The surface this binder covers is made of helical patches, neighbouring loops and a little strand, with acidic, basic and hydrophobic side chains close together. It belongs to a bacterial addiction module toxin of the HicA family.

Target: MPKLPHLSGAAVVKALEKLGFVKVRQSGSHVIMRRGSKGCVVPMHGEVKVGTLAGLLRQADISPDEFIAVL

Starting antibody Fv: VH: QVQLQQSGPRLVRPSQTLSLTCAISGDSVSGRVYYWNWIRQSPSRGLEWLGYTWLASSQKNDYAVSVKSRITVNPDTSRNQFTLQLNSVTPEDTALYYCARRRIGGPLEYWGQGTLVTVSS VL: QSALTQPASVSGSPGQSITISCTGTSSDGGRLDLVSWYQQHPDKAPKVLLYYDNKRASGVSSRFSGSKSGNTASLTISGLQAEDQADYHCSSLLNFRRIVFGGGTKLTVL

Structure prediction before any mutation:
């Protein structure tokens, strides 16, 4: 398993867009994204903790390898 | 541009191993955003996805349940190609076999020319 | 057996619009996730027309459009032309890794 980096919320959103996710709305400091039947919520902080990133990737059914490939 | 060129025998006897090769030009088999797939087509089953290889941090594979016990798909970085091996074939494995590239999150966008493989005595 | 259900054949006349359906099942192995559509002329490999349900692949005419509602996806071809006579396959990309196909639809242009 590759290690996930420390990224801003904006960088996470950009990577998810490369993976085919689209923003469906923003609720306060969180962006809701979807691709097909899957989705996740990205906190728009200056740094998303690795545990939070791992959780949202799991919710979106994205492996760490797939996510890192598009960075 | 990207081209997938298939090769391999067209007649295979029952119980033997079907082996096919897909040579890649205009791209690299080690590109981290690409899944390298095998698909087959027969009148009775239509198009059937068989599996892929993907060179991420390590080699990753996934296979269709129907063939999982018999199939192996491997990259060959030195020759810029990938292969299909399907063990213990029967006449039901007779089909037109395609290799195809899929980008992460995308469709099967580049296909080889197809190889008709007949399994019979 | 196909995991996704398509009509075996459809027909139309030049200039008309036609729609080809693709229906999934409620099971995980046959559900509609990210849908793609492929055109296949005789003796040729399939060619992608649409992906992500309704996005056209590069170079594909705007005469081809896609939609998905509930458990049914549709390919619509407007302004039907003789060259559109082909087989059409839907697929579902399950969990971004596994692919299942429909049984295919033969389109005849009369």
């Amino acid at each position: 398993m590759p290690k996930l980096p420390h990224l801003s919320g904006a960088a996470v959103v950009k990577a998810l867009e490369k993976l085919g996710f689209v923003k469906v709305r923003q609720s306060g400091s969180h962006v809701i994204m979807r691709r097909g039947s899957k989705g996740c919520v990205v906190p728009m902080h200056g740094e998303v903790k690795v545990g939070t990133l791992a959780g949202l990737l799991r919710q979106a059914d994205i492996s760490p390898d797939e996510f890192i490939a598009v960075l | 541009q990207v081209q997938l060129q298939q090769s391999g025998p067209r007649l295979v006897r029952p119980s033997q191993t079907l082996s096919l090769t897909c040579a890649i030009s205009g791209d690299s088999v080690s590109g981290r955003v690409y899944y390298w797939n095998w698909i087959r087509q027969s009148p009775s089953r239509g198009l059937e996805w068989l599996g892929y290889t993907w060179l991420a941090s390590s080699q990753k594979n996934d296979y269709a349940v129907s063939v999982k016990s018999r199939i192996t798909v491997n990259p060959d970085t030195s020759r810029n190609q990938f292969t299909l091996q399907l063990n213990s074939v029967t006449p039901e494995d007779t089909a037109l076999y395609y290799c195809a590239r899929r980008r992460i999150g995308g469709p099967l966008e580049y296909w080889g020319q197809g190889t008709l493989v007949t399994v019979s005595s | 057996q196909s995991a996704l259900t398509q009509p075996a054949s459809v027909s139309g006349s030049p200039g008309q619009s036609i729609t080809i359906s693709c229906t999934g099942t409620s099971s995980d192995g046959g559900r509609l996730d990210l849908v793609s559509w492929y055109q296949q002329h005789p003796d040729k490999a399939p060619k992608v027309l649409l992906y992500y349900d309704n996005k056209r692949a590069s170079g594909v005419s705007s005469r081809f459009s896609g939609s998905k509602s509930g458990n049914t996806a549709s390919l619509t071809i407007s302004g039907l032309q003789a060259e559109d006579q082909a087989d059409y396959h839907c697929s579902s990309l399950l969990n971004f890794r596994r692919i299942v196909f429909g049984g295919g639809t033969k389109l005849t242009v009369l």

Numbering is sequential along each chain. Binder residues are marked VH or VL, and unmarked residues are the target's. All structures and outcomes here are computed predictions, with no binding measurements behind them.

Problem 1. How does VH W54->G compare with the starting design?

Solution. It comes out far behind in the prediction. The tryptophan in CDR-H2 lies against D65 and E66, and with glycine the model cannot place the binder reliably. The broad ring probably supplies essential packing, so the start remains the working design.

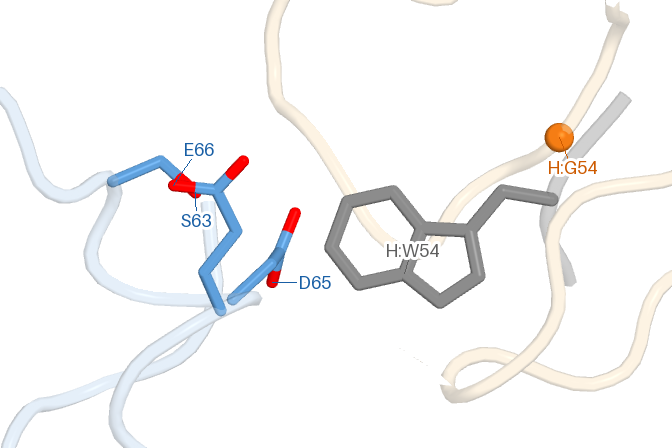
VH W54->G near S63, D65 and E66, with the old side chain gray, the new residue orange and target residues blue. The close-ups each come from a single predicted structure, whose polar contacts are dashed; the text goes by what most predictions agree on, which may be fewer bonds.

Problem 2. What does VL L34->V do?

Solution. The variant is more likely to bind, by the model, and becomes the working design. Both side chains touch R35 from CDR-L1, but the shorter valine may let nearby loops settle closer. The VH G105 backbone gains a hydrogen bond to R35 and VL F96 reaches F21 and I62, although VH S57 loses its backbone bond to D65.

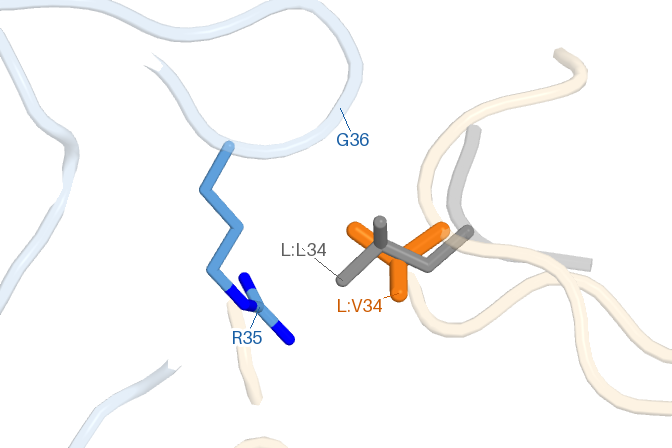
VL L34->V beside R35 and G36.

Problem 3. How does VL Y52->Q + VL R97->N fare?

Solution. The pair falls behind in the prediction. Glutamine keeps the contact with G20, but asparagine gives up the salt bridge to E66, and the bond from VH G105 to R35 disappears. This trial cannot divide the cost between the changes.

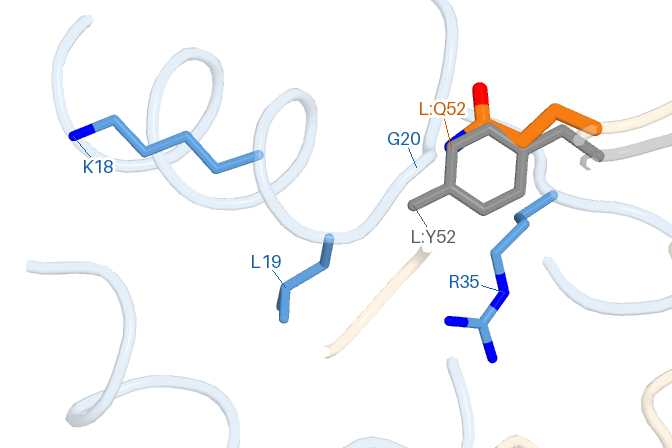
VL Y52->Q with K18, L19, G20 and R35.

Problem 4. What follows from VH I104->W + VL V34->E?

Solution. By the model, binding is far less likely, and no dependable arrangement emerges. In the working design, the isoleucine rests on L19 and E66 and the valine on R35. Tryptophan may be too bulky, or glutamate unsuited to a packing role despite the nearby positive charge.

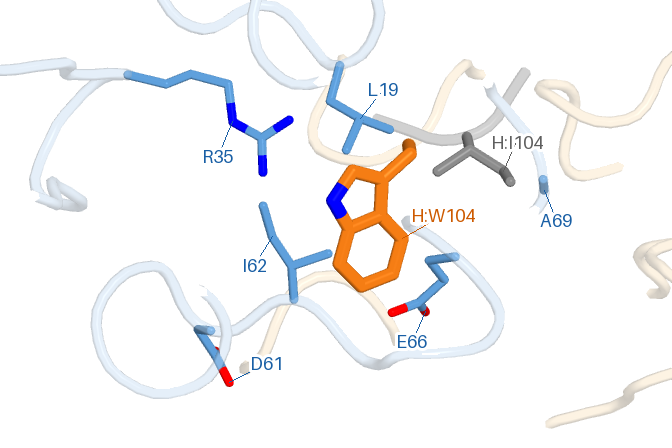
VH I104->W among L19, R35, I62 and E66.

Problem 5. Where does VL R97->K rank?

Solution. It comes out about level in the prediction and is not kept. Lysine preserves the salt bridge to E66, while a few other contacts lapse without evident cost, including the hydrogen bond from VH Y35 to E66. Exchanging two cations does not test whether the charge is needed.

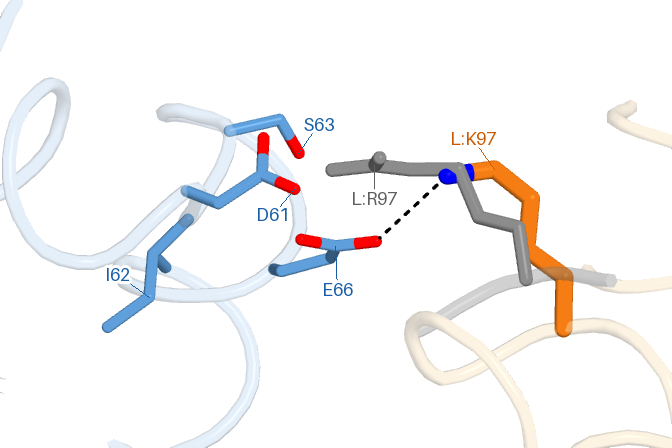
VL R97->K near D61 and E66.

Problem 6. What is the effect of VH I104->V + VL F96->M?

Solution. Together they come out ahead in the prediction, and both enter the working design. Valine still touches L19 and E66. Methionine keeps L19, R35 and E66 while releasing F21 and I62. At D65, VH S57 regains its backbone bond and VH K60 adds packing. Slimmer hydrophobic groups may fit better here, though neither change can be credited alone.

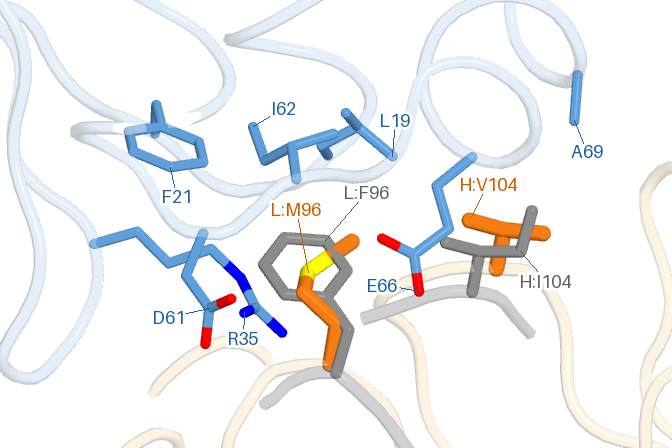
VH I104->V + VL F96->M around L19, F21, R35, I62 and E66.

Problem 7. How does the model judge VH S57->K?

Solution. It rates the variant less likely to bind. Serine hydrogen-bonds to D65 through both backbone and hydroxyl, whereas lysine finds no lasting contact. Close bonding geometry seems more useful here than a complementary charge on a long side chain.

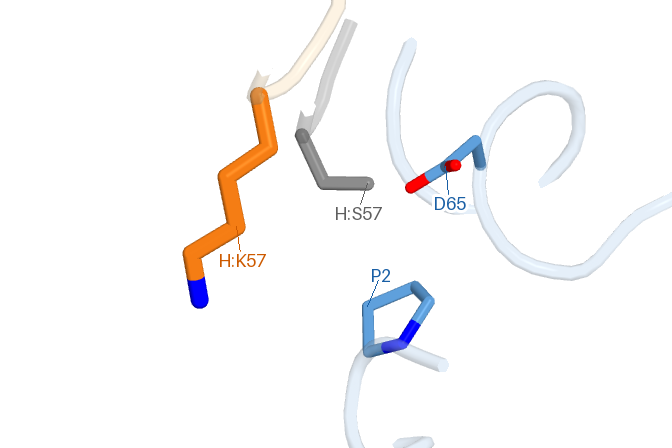
VH S57->K with P2 and D65.

Problem 8. What happens with VL M96->Y + VL R97->L?

Solution. This trial lands far behind in the prediction, with the binder's placement uncertain. The changes replace both the methionine lying on L19, R35 and E66 and the arginine paired with D61 and E66. A rigid phenol could crowd the site, and leucine cannot pair with acids, but their effects are not separated.

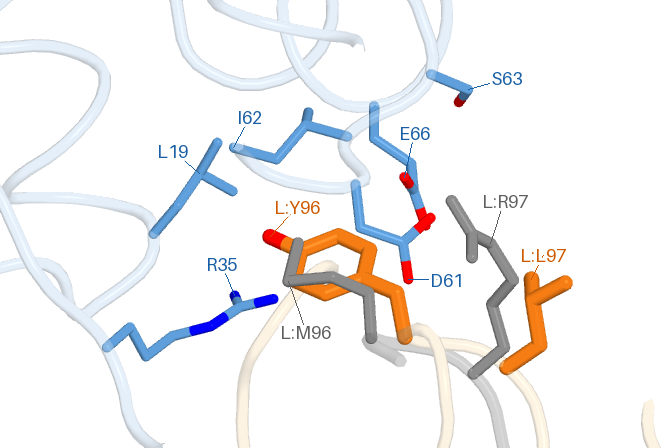
VL M96->Y + VL R97->L near L19, R35, D61 and E66.

Problem 9. How does VL V34->Q compare?

Solution. It is much less likely to bind, by the model. Glutamine still touches R35, but neighbouring VL D33 loses its hydrogen bond to the S37 backbone. Since valine also outranks leucine, the position appears to prefer a compact, nonpolar side chain.

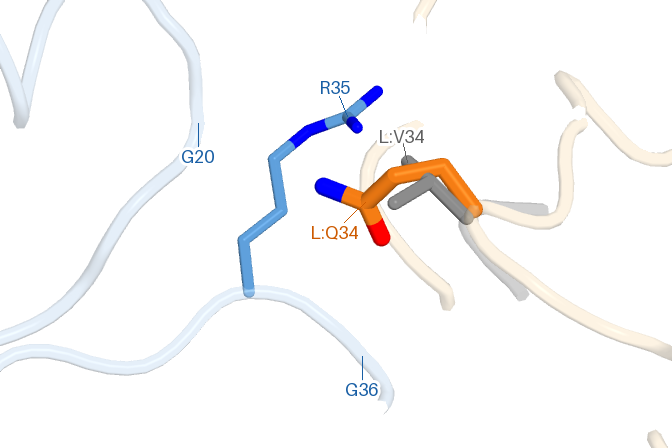
VL V34->Q beside G20, R35 and G36.

Problem 10. What comes of VL Y52->A?

Solution. The prediction puts it behind. Tyrosine in CDR-L2 covers G20 and hydrogen-bonds to the K18 backbone. Alanine sustains neither contact, probably because it is too short to reach.

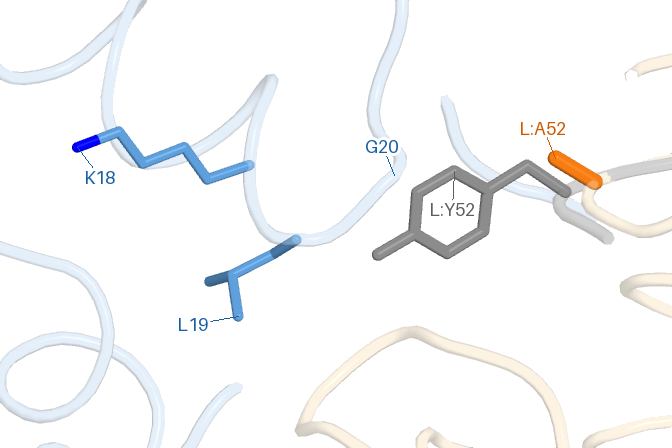
VL Y52->A with K18, L19 and G20.

Problem 11. Where does VH A56->N + VL D33->S stand?

Solution. It comes out far behind in the prediction. Asparagine only grazes D65, where alanine sat snugly, and VH S57 loses its hydrogen bonds to that residue. On VL, serine fails to maintain the aspartate's bond to the S37 backbone. Separate parts of the interface thus loosen at once.

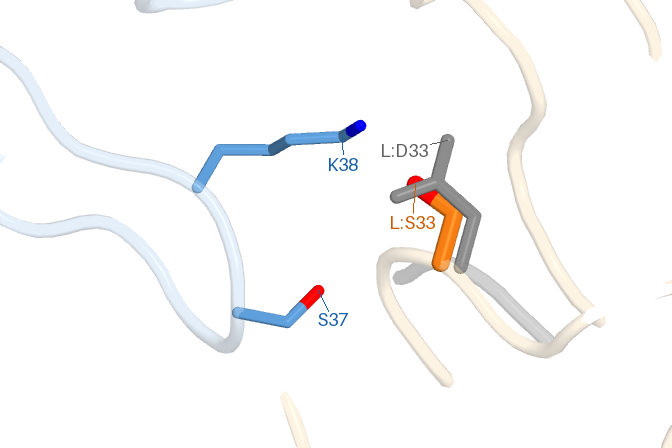
VL D33->S near S37 and K38, with the old binder laid onto the new pose.

Problem 12. What does VL R97->S do?

Solution. The variant is about as likely to bind, by the model, and arginine stays. Serine drops the salt bridges to D61 and E66 and the bond to the D61 backbone, while VH Y35 loses its bond to E66. The contacts do not explain this tolerance, but the charge appears dispensable.

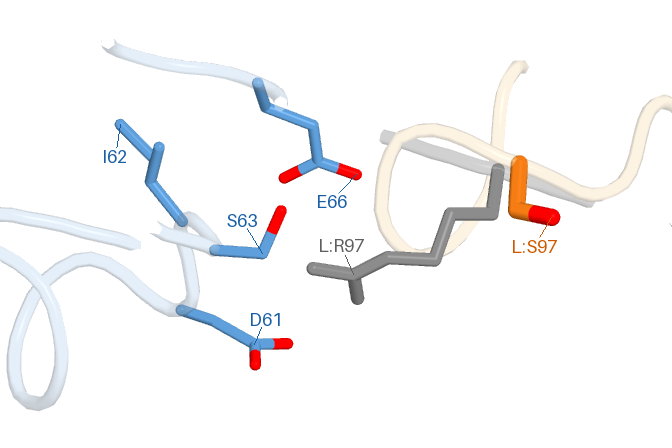
VL R97->S near D61, I62, S63 and E66.

Problem 13. How does VH A56->N fare alone?

Solution. It comes out behind in the prediction. Packing against D65 fades again, and VH S57 loses its backbone bond, suggesting that asparagine is too large. The setback is smaller than in trial 11, which implies that VL D33->S added to the damage there.

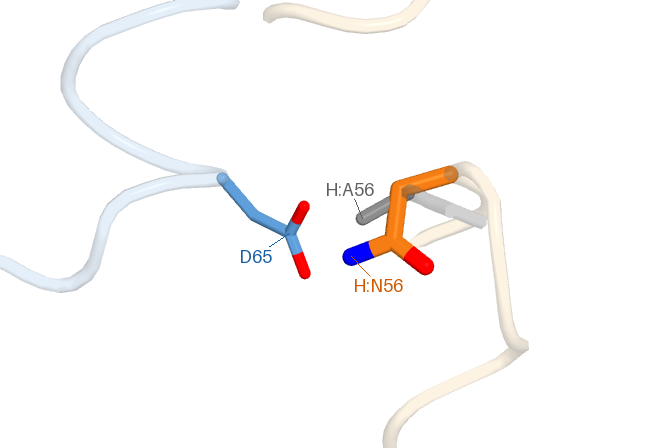
VH A56->N beside D65.

Problem 14. What is the effect of VL L93->D?

Solution. Binding becomes more likely, by the model, and the change joins the working design. Leucine in CDR-L3 hardly reaches R35, whereas aspartate forms a salt bridge with it. VH R102 now also lies near R35, so the acid may help offset repulsion between the arginines. VL D33 gains contact with G36.

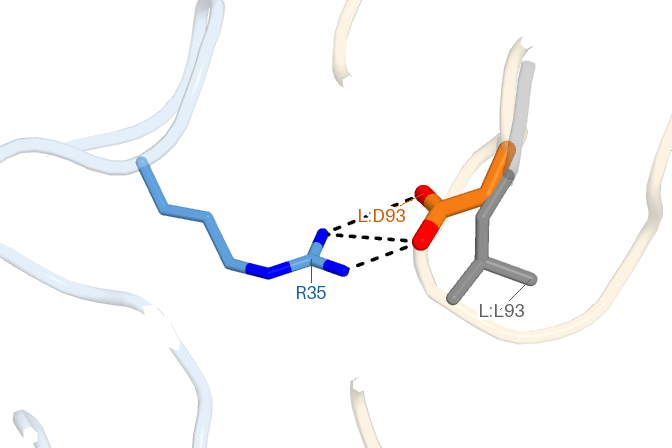
VL L93->D beside R35.

Problem 15. How does VH K60->R compare?

Solution. The prediction is essentially unchanged, so lysine is retained. Either residue forms a salt bridge with D65, and arginine's larger charged group appears to add nothing.

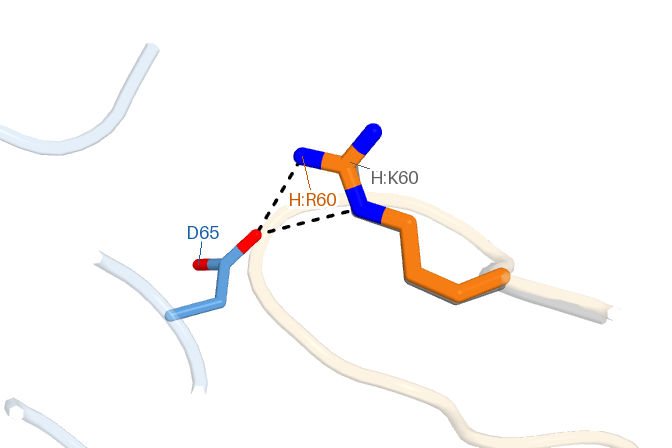
VH K60->R beside D65.

Problem 16. What follows from VH V33->I?

Solution. It roughly ties in the prediction and is not adopted. Valine in CDR-H1 merely brushes A69 and V70. Isoleucine settles against V70, while VL Y52 loses its bond to K18. These shifts may cancel, or both may matter little.

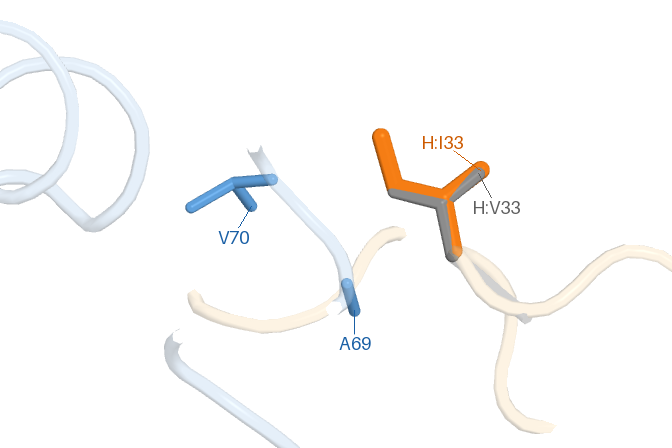
VH V33->I with A69 and V70.

Problem 17. Where does VL Y52->L rank?

Solution. The model finds it about equally likely to bind, and tyrosine stays. Leucine keeps the G20 contact without the K18 hydrogen bond or the L19 packing. Given alanine's result, enough hydrophobic bulk to cover G20 seems to matter more than the hydroxyl.

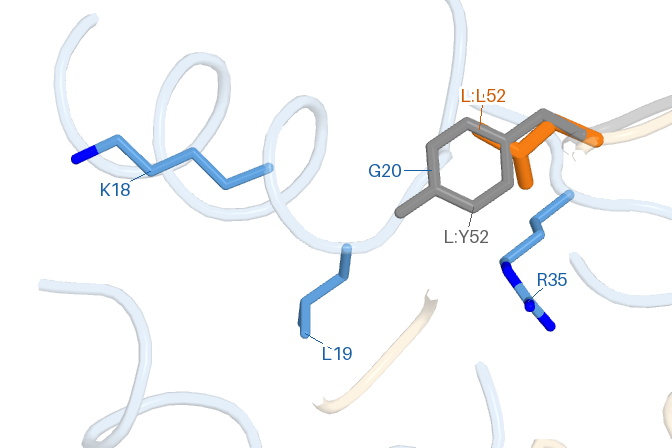
VL Y52->L with K18, L19, G20 and R35.

Problem 18. What happens with VL D93->P + VL M96->G?

Solution. The pair drops far behind in the prediction. Proline removes the salt bridge to R35, and glycine abandons L19, R35, I62 and E66, just skimming D61. VH G105 also loses its bond to R35. Either change could reshape the CDR-L3 backbone as well, and their shares of the loss are unknown.

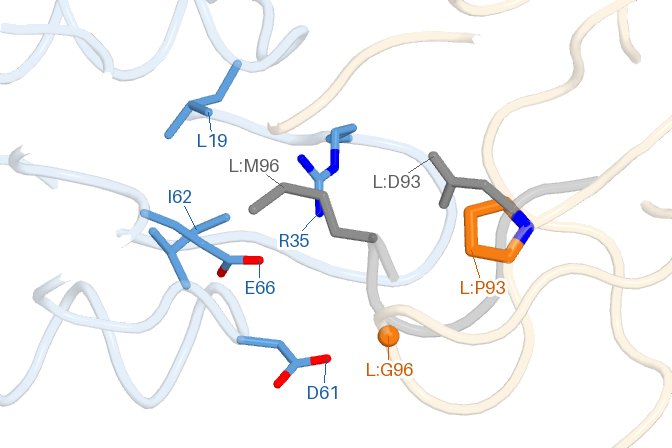
VL D93->P + VL M96->G around L19, R35, D61, I62 and E66.

The best design overall is the working design from trial 14, carrying VH I104->V + VL L34->V + VL L93->D + VL F96->M. It comes out far ahead of the start in the prediction, and its interface is modelled with confidence.

Final design: VH: QVQLQQSGPRLVRPSQTLSLTCAISGDSVSGRVYYWNWIRQSPSRGLEWLGYTWLASSQKNDYAVSVKSRITVNPDTSRNQFTLQLNSVTPEDTALYYCARRRVGGPLEYWGQGTLVTVSS VL: QSALTQPASVSGSPGQSITISCTGTSSDGGRLDVVSWYQQHPDKAPKVLLYYDNKRASGVSSRFSGSKSGNTASLTISGLQAEDQADYHCSSDLNMRRIVFGGGTKLTVL

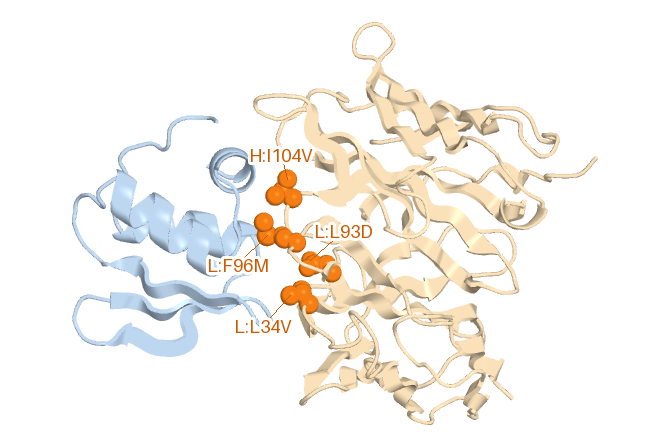
The whole final complex, with the target pale blue, the binder pale orange and side chains that differ from the start as orange spheres.

The predictions favor a binder that holds both the acidic D65 and E66 patch and the region around R35. At the acidic patch, they favor a broad ring at VH 54, a small residue at VH 56 and a short hydrogen-bond donor at VH 57, with lysine or arginine serving equally at VH 60. Around R35, they favor an acid at VL 93, compact valine at VL 34 and probably aspartate at VL 33 to bond with S37. Between these regions, valine at VH 104 and methionine at VL 96 do well as a pair, while G20 is suited by tyrosine or leucine at VL 52.

VL 97 and VH 33 tolerate the single changes tried, so a visible contact is not always an important one. The predictions argue against stripping the large side chain from VH 54 or VL 52, placing longer polar residues at VH 56, VH 57 or VL 34, and combining proline at VL 93 with glycine at VL 96.